Review of nanobody substitutions against an ArsR regulatory protein

The target is an ArsR regulatory protein from Bacteria candidate phyla, possibly a single domain of it: MKKDYELLNKLKALSDGTRLEIVALLIEKKMCVCELSKILNMSQPRVSRHLKILTDSGILDYEKTAQKVFYSVKRKDPLNEKFFKIIKGERREKRKNKNSICLC

The starting binder is a nanobody (VHH): QVQLVESGGGLVQAEGSLRLSCLVSGDISGVYVLGWYRQAPGKQREFVARILRDWIIKYADSVRGRFTISKDNSKKTLYLQMGSLQPEDTAVYYCRLARYDVYWGQGTQVTVSS

In silico complex, binder last:
Amino acid sequence: MKKDYELLNKLKALSDGTRLEIVALLIEKKMCVCELSKILNMSQPRVSRHLKILTDSGILDYEKTAQKVFYSVKRKDPLNEKFFKIIKGERREKRKNKNSICLC
Amino acid sequence: QVQLVESGGGLVQAEGSLRLSCLVSGDISGVYVLGWYRQAPGKQREFVARILRDWIIKYADSVRGRFTISKDNSKKTLYLQMGSLQPEDTAVYYCRLARYDVYWGQGTQVTVSS
């Protein structure tokens, strides 16, 4: 992967509503194409195209288990972790100093 | 075993507004995708809007800027605020919940007169 373009490639891969949904779902658990197709009410070829874009950008990984291919978010990537926090939509935001002694 | 009950439909004049509600029975703490679909007479059911978690939102192009999807987890209710309604929006509107299984409501009629 060309590191000079890593951020741009990941931003391009995430600049789509469907791909944001896919990543949000895969943050919870790994899934195959058929599960994603059912959840999103979208054809498997269309889901597969999105999965390829996300995988090529380094946001997703996949593994073959028996006769199925499972997709998951790629966890060993500091940049990905920042994107996953945003996509997850965590209620507690990390405020740098605010009001709270929990600033430790 | 999950039930979805839509309400809020009715007759409205063009350019008017309606707010649809979808009450979900049972626990929705693990709900991943909630959405609205519609079916006009003689047409296939089409996607309108969906929300994942609390904030990842997608709209059909035909409703962007006019409709707003939202939900209230404490009330177990999904909403669709519909504004600038046109006769082409006339349809039965269905609530959908997708997790491991897919559930549909029975629908609520929206009729927009000119």

Residues are numbered sequentially along each chain, not by an antibody scheme. Every structure and every effect on binding described here comes from computation, not from experiment.

The site is mostly helical and mixes the target's hydrophobic Leu20, Ala24, Leu25, Ile39 and Ile87 with its acidic Glu21 and Glu28. In the starting binder's CDR2, Arg50 and Arg53 form salt bridges with these two glutamates, respectively, while Leu52, Trp55 and Ile56 supply packing and Lys58 hydrogen-bonds to target Thr18. Val33 in CDR1 and Ala98 in CDR3 lie by target Ile39, and the binder's Arg96 hydrogen-bonds to the backbone of target Lys38 and Ile39.

The first variant is Arg50Ser, in CDR2, and the modelled interface improves. Serine replaces the salt bridge to target Glu21 with a hydrogen bond. The binder's Lys58 now settles against target Gly17, Thr18 and Glu21 and is no longer near the like charge of target Arg46. Removing a long, positive side chain probably makes room for the lysine. This variant becomes the running best.

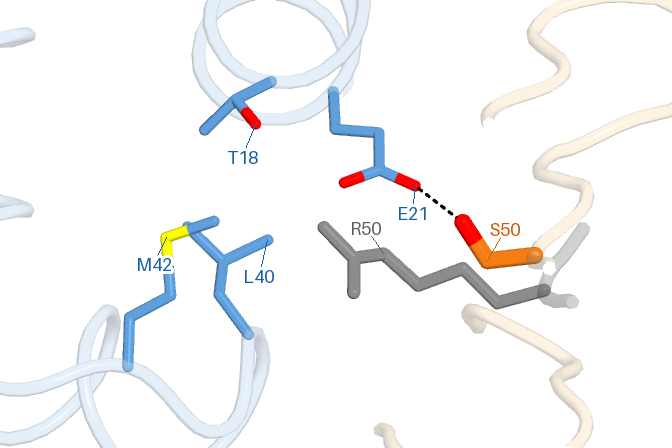
Arg50Ser, with the old side chain in gray, the new one in orange and target Thr18, Glu21, Leu40 and Met42 in blue. In every panel, a dashed line is a polar contact in that particular model; only those that persist from model to model count as bonds in the text.

With Ser50Leu/Leu52Ile, the modelled interface deteriorates sharply. The binder can no longer be placed reliably, so only the old contacts offer clues. Leucine cannot make the hydrogen bond from Ser50 to target Glu21, and isoleucine, branched nearer the backbone, may fit poorly where Leu52 lay against target Glu21, Ala24 and Leu25. Either substitution could be responsible.

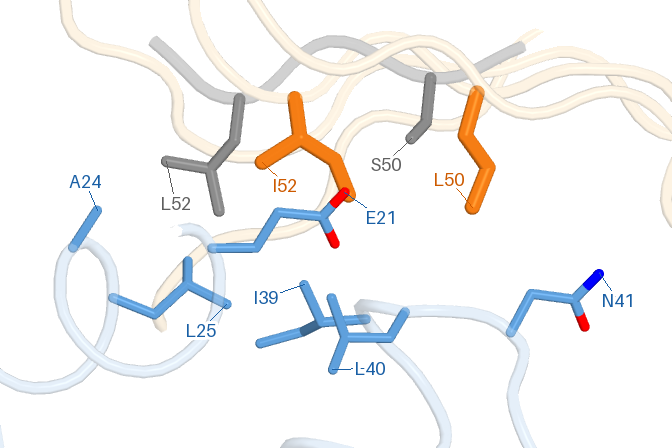
Ser50Leu/Leu52Ile beside target Glu21, Ala24, Leu25 and Ile39.

Ser50Tyr/Arg96Phe makes the modelled interface deteriorate severely, leaving no dependable pose. Two hydrogen-bonding residues give way to rings. Tyrosine may be too large beside target Glu21, and the phenylalanine side chain has no donor for the backbone of target Lys38 and Ile39.

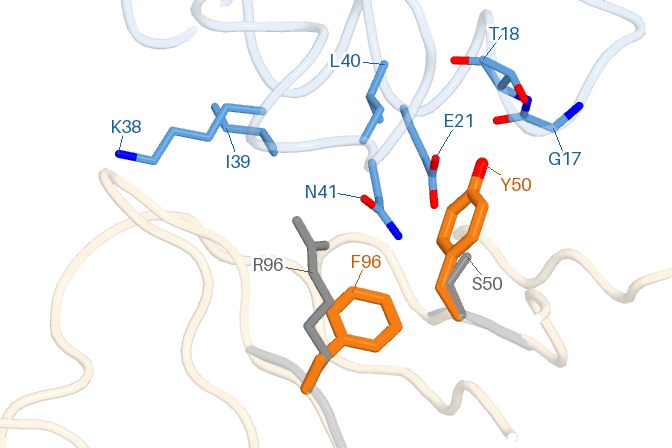
Ser50Tyr/Arg96Phe laid onto the earlier design's pose, near target Glu21, Lys38, Ile39 and Asn41.

Under Ser50Gly alone, the modelled interface deteriorates greatly and the pose becomes uncertain. Glycine lacks the hydroxyl that reached target Glu21 and also loosens the backbone. Serine therefore seems to offer more than small size.

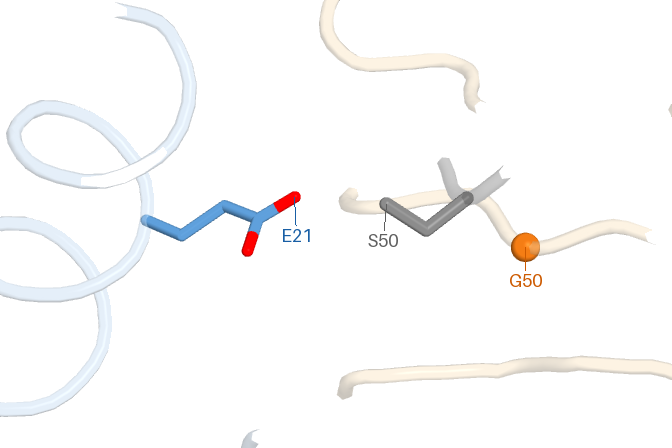
Ser50Gly next to target Glu21.

In CDR1, Val33Ile improves the modelled interface. Valine only grazed target Glu21 and Ile39 in the running best, whereas isoleucine, one carbon larger, rests against Glu21. The closer fit apparently outweighs the loss of the binder's Leu52 contact with target Leu25 and its Arg53 salt bridge with target Glu28. Ile33 is carried forward with Ser50.

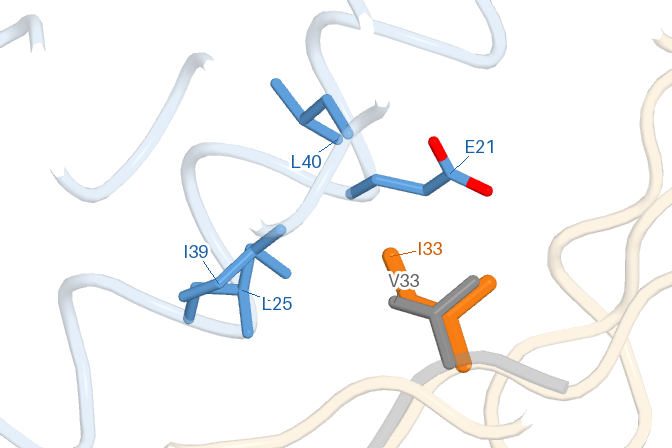
Val33Ile among target Glu21, Leu25, Ile39 and Leu40.

Ala98Val, in CDR3, brings a large deterioration of the modelled interface. Both side chains touch target Ile39. Elsewhere, binder Ile33 gains target Leu25 and binder Trp55 loses target Gly89. These modest shifts do not explain so large an effect, though a branched residue may be awkward here.

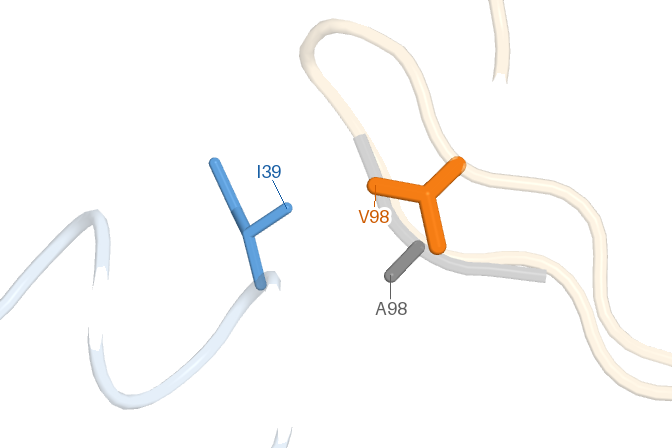
Ala98Val facing target Ile39.

For Leu52Asn/Ala98Tyr, the modelled interface deteriorates heavily, and no trustworthy pose emerges. Asparagine puts a polar amide where leucine covered target Glu21 and Ala24, while tyrosine puts a large ring where a methyl group met target Ile39. Both are plausible costs, which this variant cannot separate.

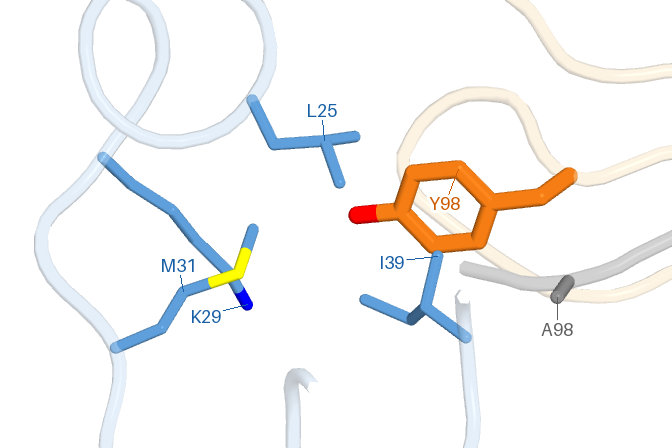
The Ala98Tyr substitution with target Leu25, Lys29, Met31 and Ile39.

With Arg99Ile in CDR3, the modelled interface deteriorates. Neither side chain does more than brush target Ile39, and binder Arg53 even regains its salt bridge with target Glu28. The contacts leave this result unexplained.

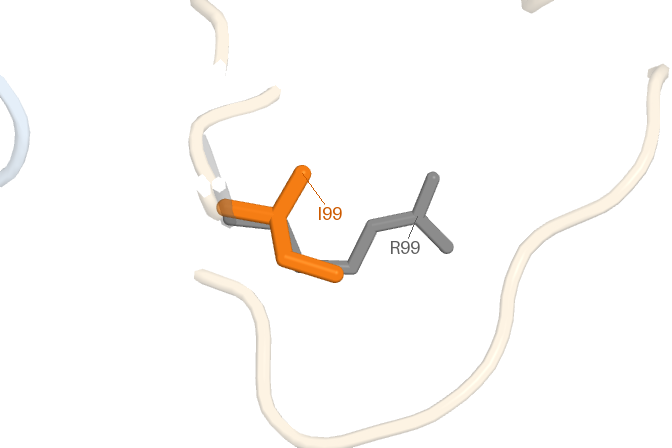
Arg99Ile, with no target residue close enough to be drawn.

Ile33Gly causes the modelled interface to deteriorate steeply, with no reliable placement of the binder. The side chain that leaned on target Glu21 is gone altogether. Taken with the gain from valine to isoleucine, this suggests that position 33 has a space to fill.

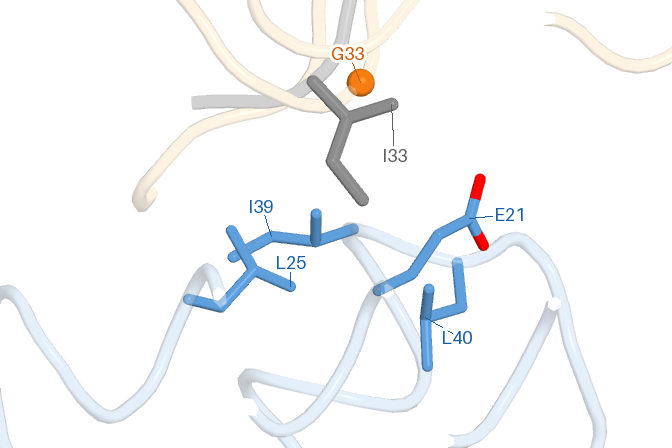
Ile33Gly with target Glu21, Leu25, Ile39 and Leu40.

After Ile56Phe in CDR2, the modelled interface deteriorates sharply. The ring keeps the contact with target Leu20, but the hydrogen bonds from binder Ser50 to target Glu21 and from binder Lys58 to target Thr18 both disappear. The extra bulk may push the loop away from its polar partners.

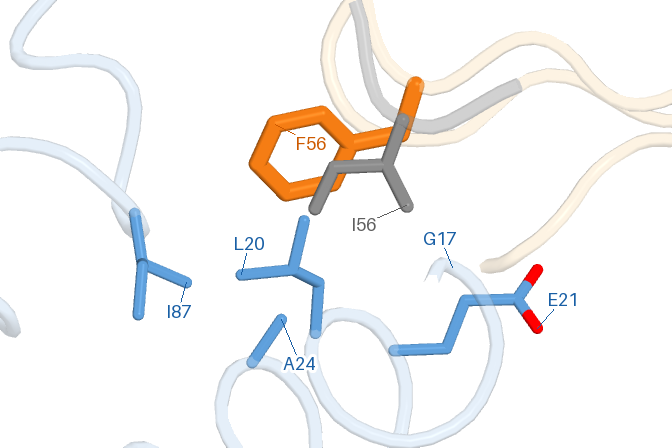
Ile56Phe near target Gly17, Leu20, Glu21, Ala24 and Ile87.

The modelled interface of Lys58Asn/Arg96Val deteriorates severely, and its pose is unresolved. Lys58 had a hydrogen bond to target Thr18 and a salt bridge to target Glu21, while Arg96 held the target backbone at Lys38 and Ile39. Shorter, uncharged residues probably cannot maintain those links, although the share due to each is unknown.

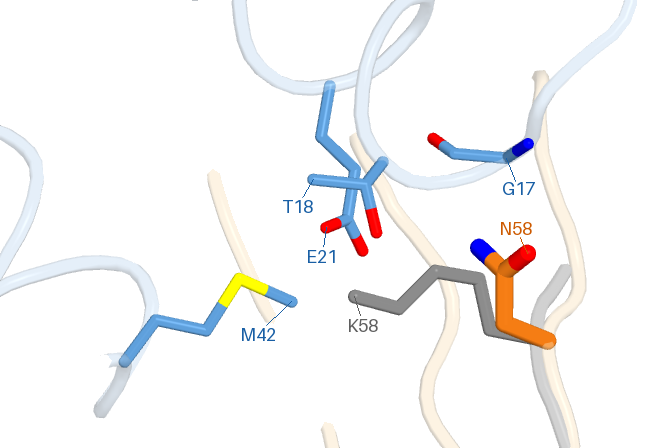
Lys58Asn laid onto the earlier design's pose, with target Gly17, Thr18, Glu21 and Met42.

With Arg96Ser by itself, the modelled interface deteriorates. Arginine bonded to the backbone of target Lys38 and Ile39 and lay against target Asn41, but serine keeps no consistent contact. It can donate a hydrogen bond, so the likely problem is reach.

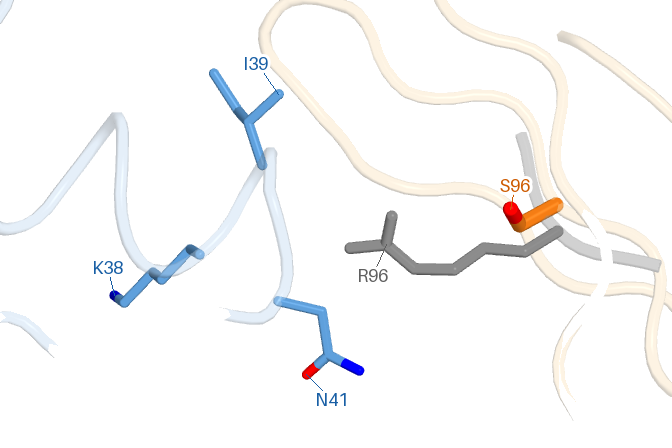
Arg96Ser opposite target Lys38, Ile39 and Asn41.

Lys58Arg/Arg99Trp improves the modelled interface. Arg58 retains the packing on target Gly17, Thr18 and Glu21 and the salt bridge, though not the hydrogen bond to Thr18. Where Arg99 hardly reached the target, tryptophan spreads over target Leu25, Glu28 and Met31, a partly hydrophobic patch suited to a broad ring.

Elsewhere in this variant, binder Ile33 picks up target Ile39, binder Trp55 hydrogen-bonds to the backbone of target Ile87, and binder Arg53 trades a hydrogen bond to the backbone of target Lys88 for the salt bridge with target Glu28. Both substitutions join the running best, with their separate contributions unresolved.

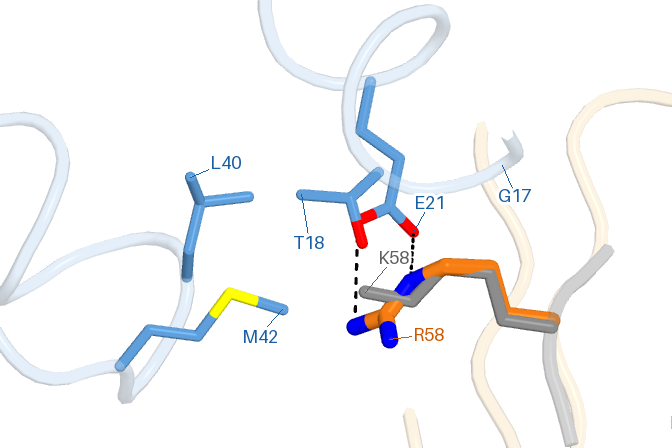
The Lys58Arg substitution beside target Gly17, Thr18 and Glu21.

When Ala98Tyr is made alone, the modelled interface deteriorates greatly. Tyrosine keeps target Ile39 and adds target Leu25, but other binder residues lose contacts: Ile33 with target Ile39, Trp55 with the backbone of target Ile87, and Arg96 with target Asn41. The ring seems to act as a wedge, which agrees with the valine result in suggesting little spare room.

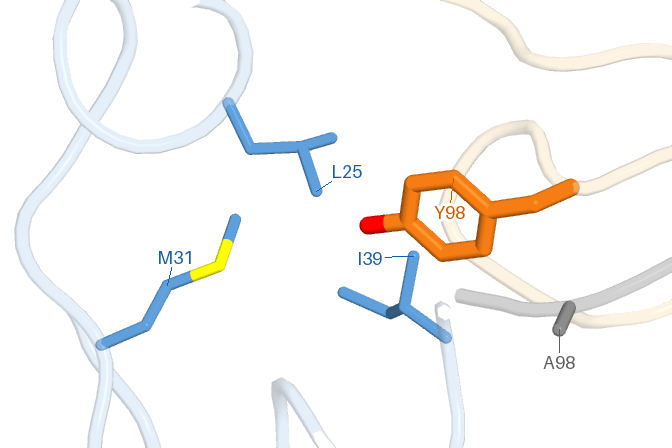
Ala98Tyr among target Leu25, Met31 and Ile39.

Val31Ile/Ile33Val, both in CDR1, makes the modelled interface deteriorate. Binder Ile31 adds target Leu25 to the existing contact with target Glu28. However, Val33 gives up target Glu21 and Leu25, keeping only Ile39, and binder Trp99 loses target Glu28. The added packing apparently fails to make up for what is lost.

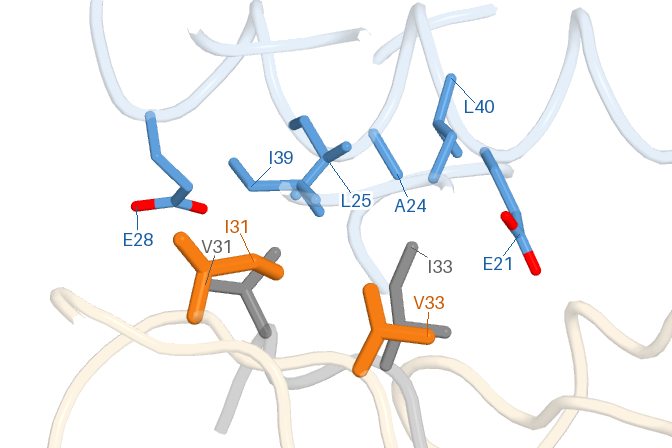
Val31Ile/Ile33Val with target Glu21, Leu25, Glu28 and Ile39.

On making Arg58Tyr/Trp99Lys, the modelled interface deteriorates drastically, and no pose can be assigned with confidence. Tyrosine cannot form the salt bridge with target Glu21, and a flexible, charged lysine is probably a poor replacement for the ring covering target Leu25 and Met31.

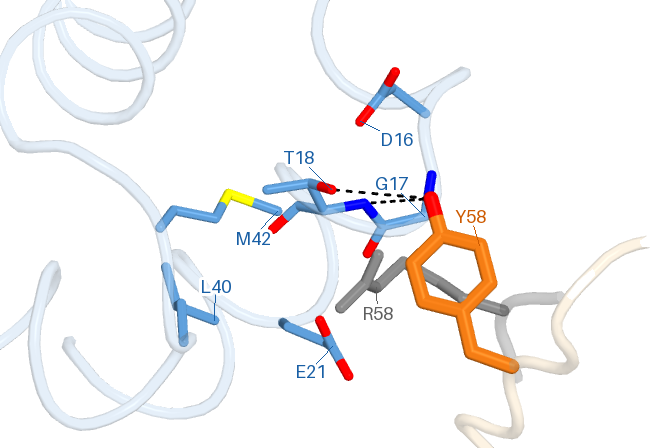
The Arg58Tyr substitution near target Asp16, Gly17, Thr18 and Glu21.

Arg96Gln produces a large deterioration in the modelled interface. Glutamine finds no lasting partner in place of the backbone of target Lys38 and Ile39, and binder Trp55 loses its hydrogen bond to target Ile87. As with serine, polarity alone appears insufficient without the length and guanidinium group of arginine.

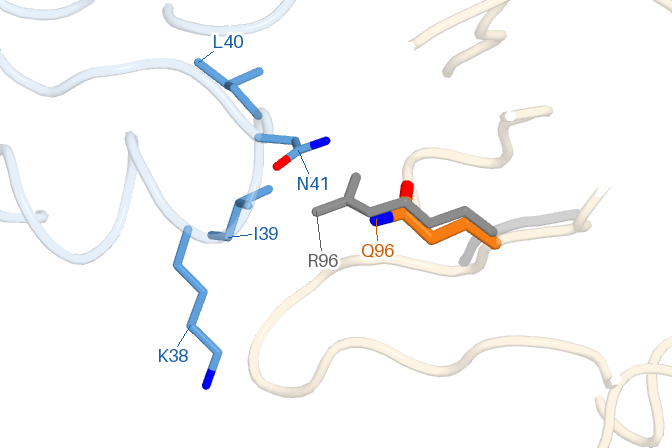
Arg96Gln opposite target Lys38, Ile39, Leu40 and Asn41.

With Val31Ile/Arg58Lys, the modelled interface deteriorates. Binder Ile31 extends onto target Ala24 and Leu25, Lys58 restores the hydrogen bond to target Thr18, and Arg53 bonds to the backbone of target Lys88. Against that, binder Trp99 loses target Met31 and binder Tyr100 loses its backbone hydrogen bond to target Lys38. Both variants containing Ile31 cost Trp99 a contact, which hints at crowding, but neither isolates that substitution.

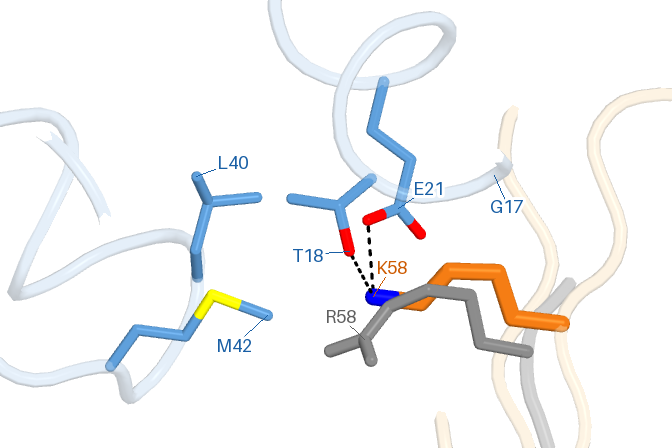
The Arg58Lys substitution beside target Gly17, Thr18 and Glu21.

Ile33Tyr leaves the modelled interface essentially unchanged. Tyrosine still lies against target Glu21 and Ile39, adds a hydrogen bond to Glu21, and exchanges target Leu25 for Leu40. Binder Trp99 gains target Lys29 and Ile39, while binder Arg58 loses target Thr18. The position appears to tolerate a ring without net benefit, and the running best keeps isoleucine.

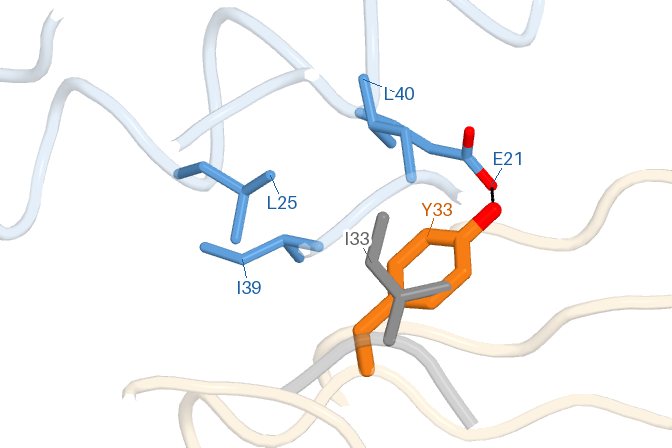
Ile33Tyr among target Glu21, Leu25, Ile39 and Leu40.

The best design overall is Val33Ile/Arg50Ser/Lys58Arg/Arg99Trp, whose modelled interface is confidently predicted and greatly improved over the start: QVQLVESGGGLVQAEGSLRLSCLVSGDISGVYILGWYRQAPGKQREFVASILRDWIIRYADSVRGRFTISKDNSKKTLYLQMGSLQPEDTAVYYCRLAWYDVYWGQGTQVTVSS

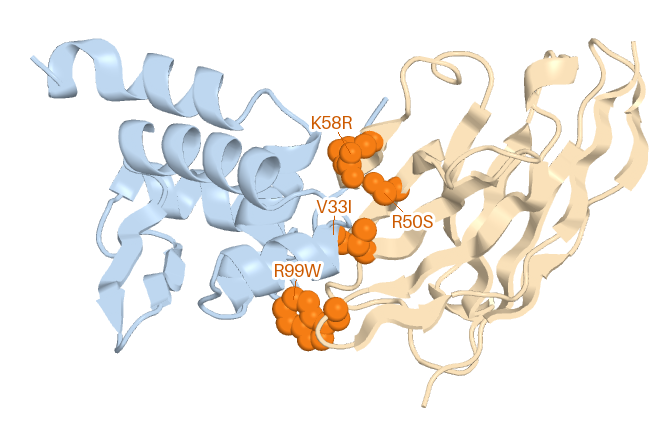
The whole final complex, with the target in pale blue, the binder in pale orange and the side chains that differ from the start as orange spheres.

The predictions favor a binder that surrounds target Glu21 with complementary side chains: a small hydrogen-bonding serine at position 50, a long positive residue at 58, and a substantial packing residue at 33, where isoleucine and tyrosine do about equally well. They also favor arginine at 96 to reach the backbone of target Lys38 and Ile39, and a small alanine at 98 against Ile39. Tryptophan at 99, favored together with Arg58, covers target Leu25 and Met31. The binder's aliphatic Leu52 and Ile56 lie along the target helix from Leu20 to Leu25, with further support from Arg53 at target Glu28, Trp55 at target Ile87, Tyr100 at target Lys38 and framework Tyr37 at target Asn41.

The predictions argue against glycine at binder position 33 or 50, added bulk at 56 or 98, a shorter residue at 96, and isoleucine at 99. Large residues at 50, uncharged ones at 58, replacements for Leu52 and isoleucine at 31 also look unfavorable, though that evidence comes mostly from paired substitutions. On this surface, a new contact is a poor guide to predicted binding when it comes at the expense of the hydrogen bonds around it.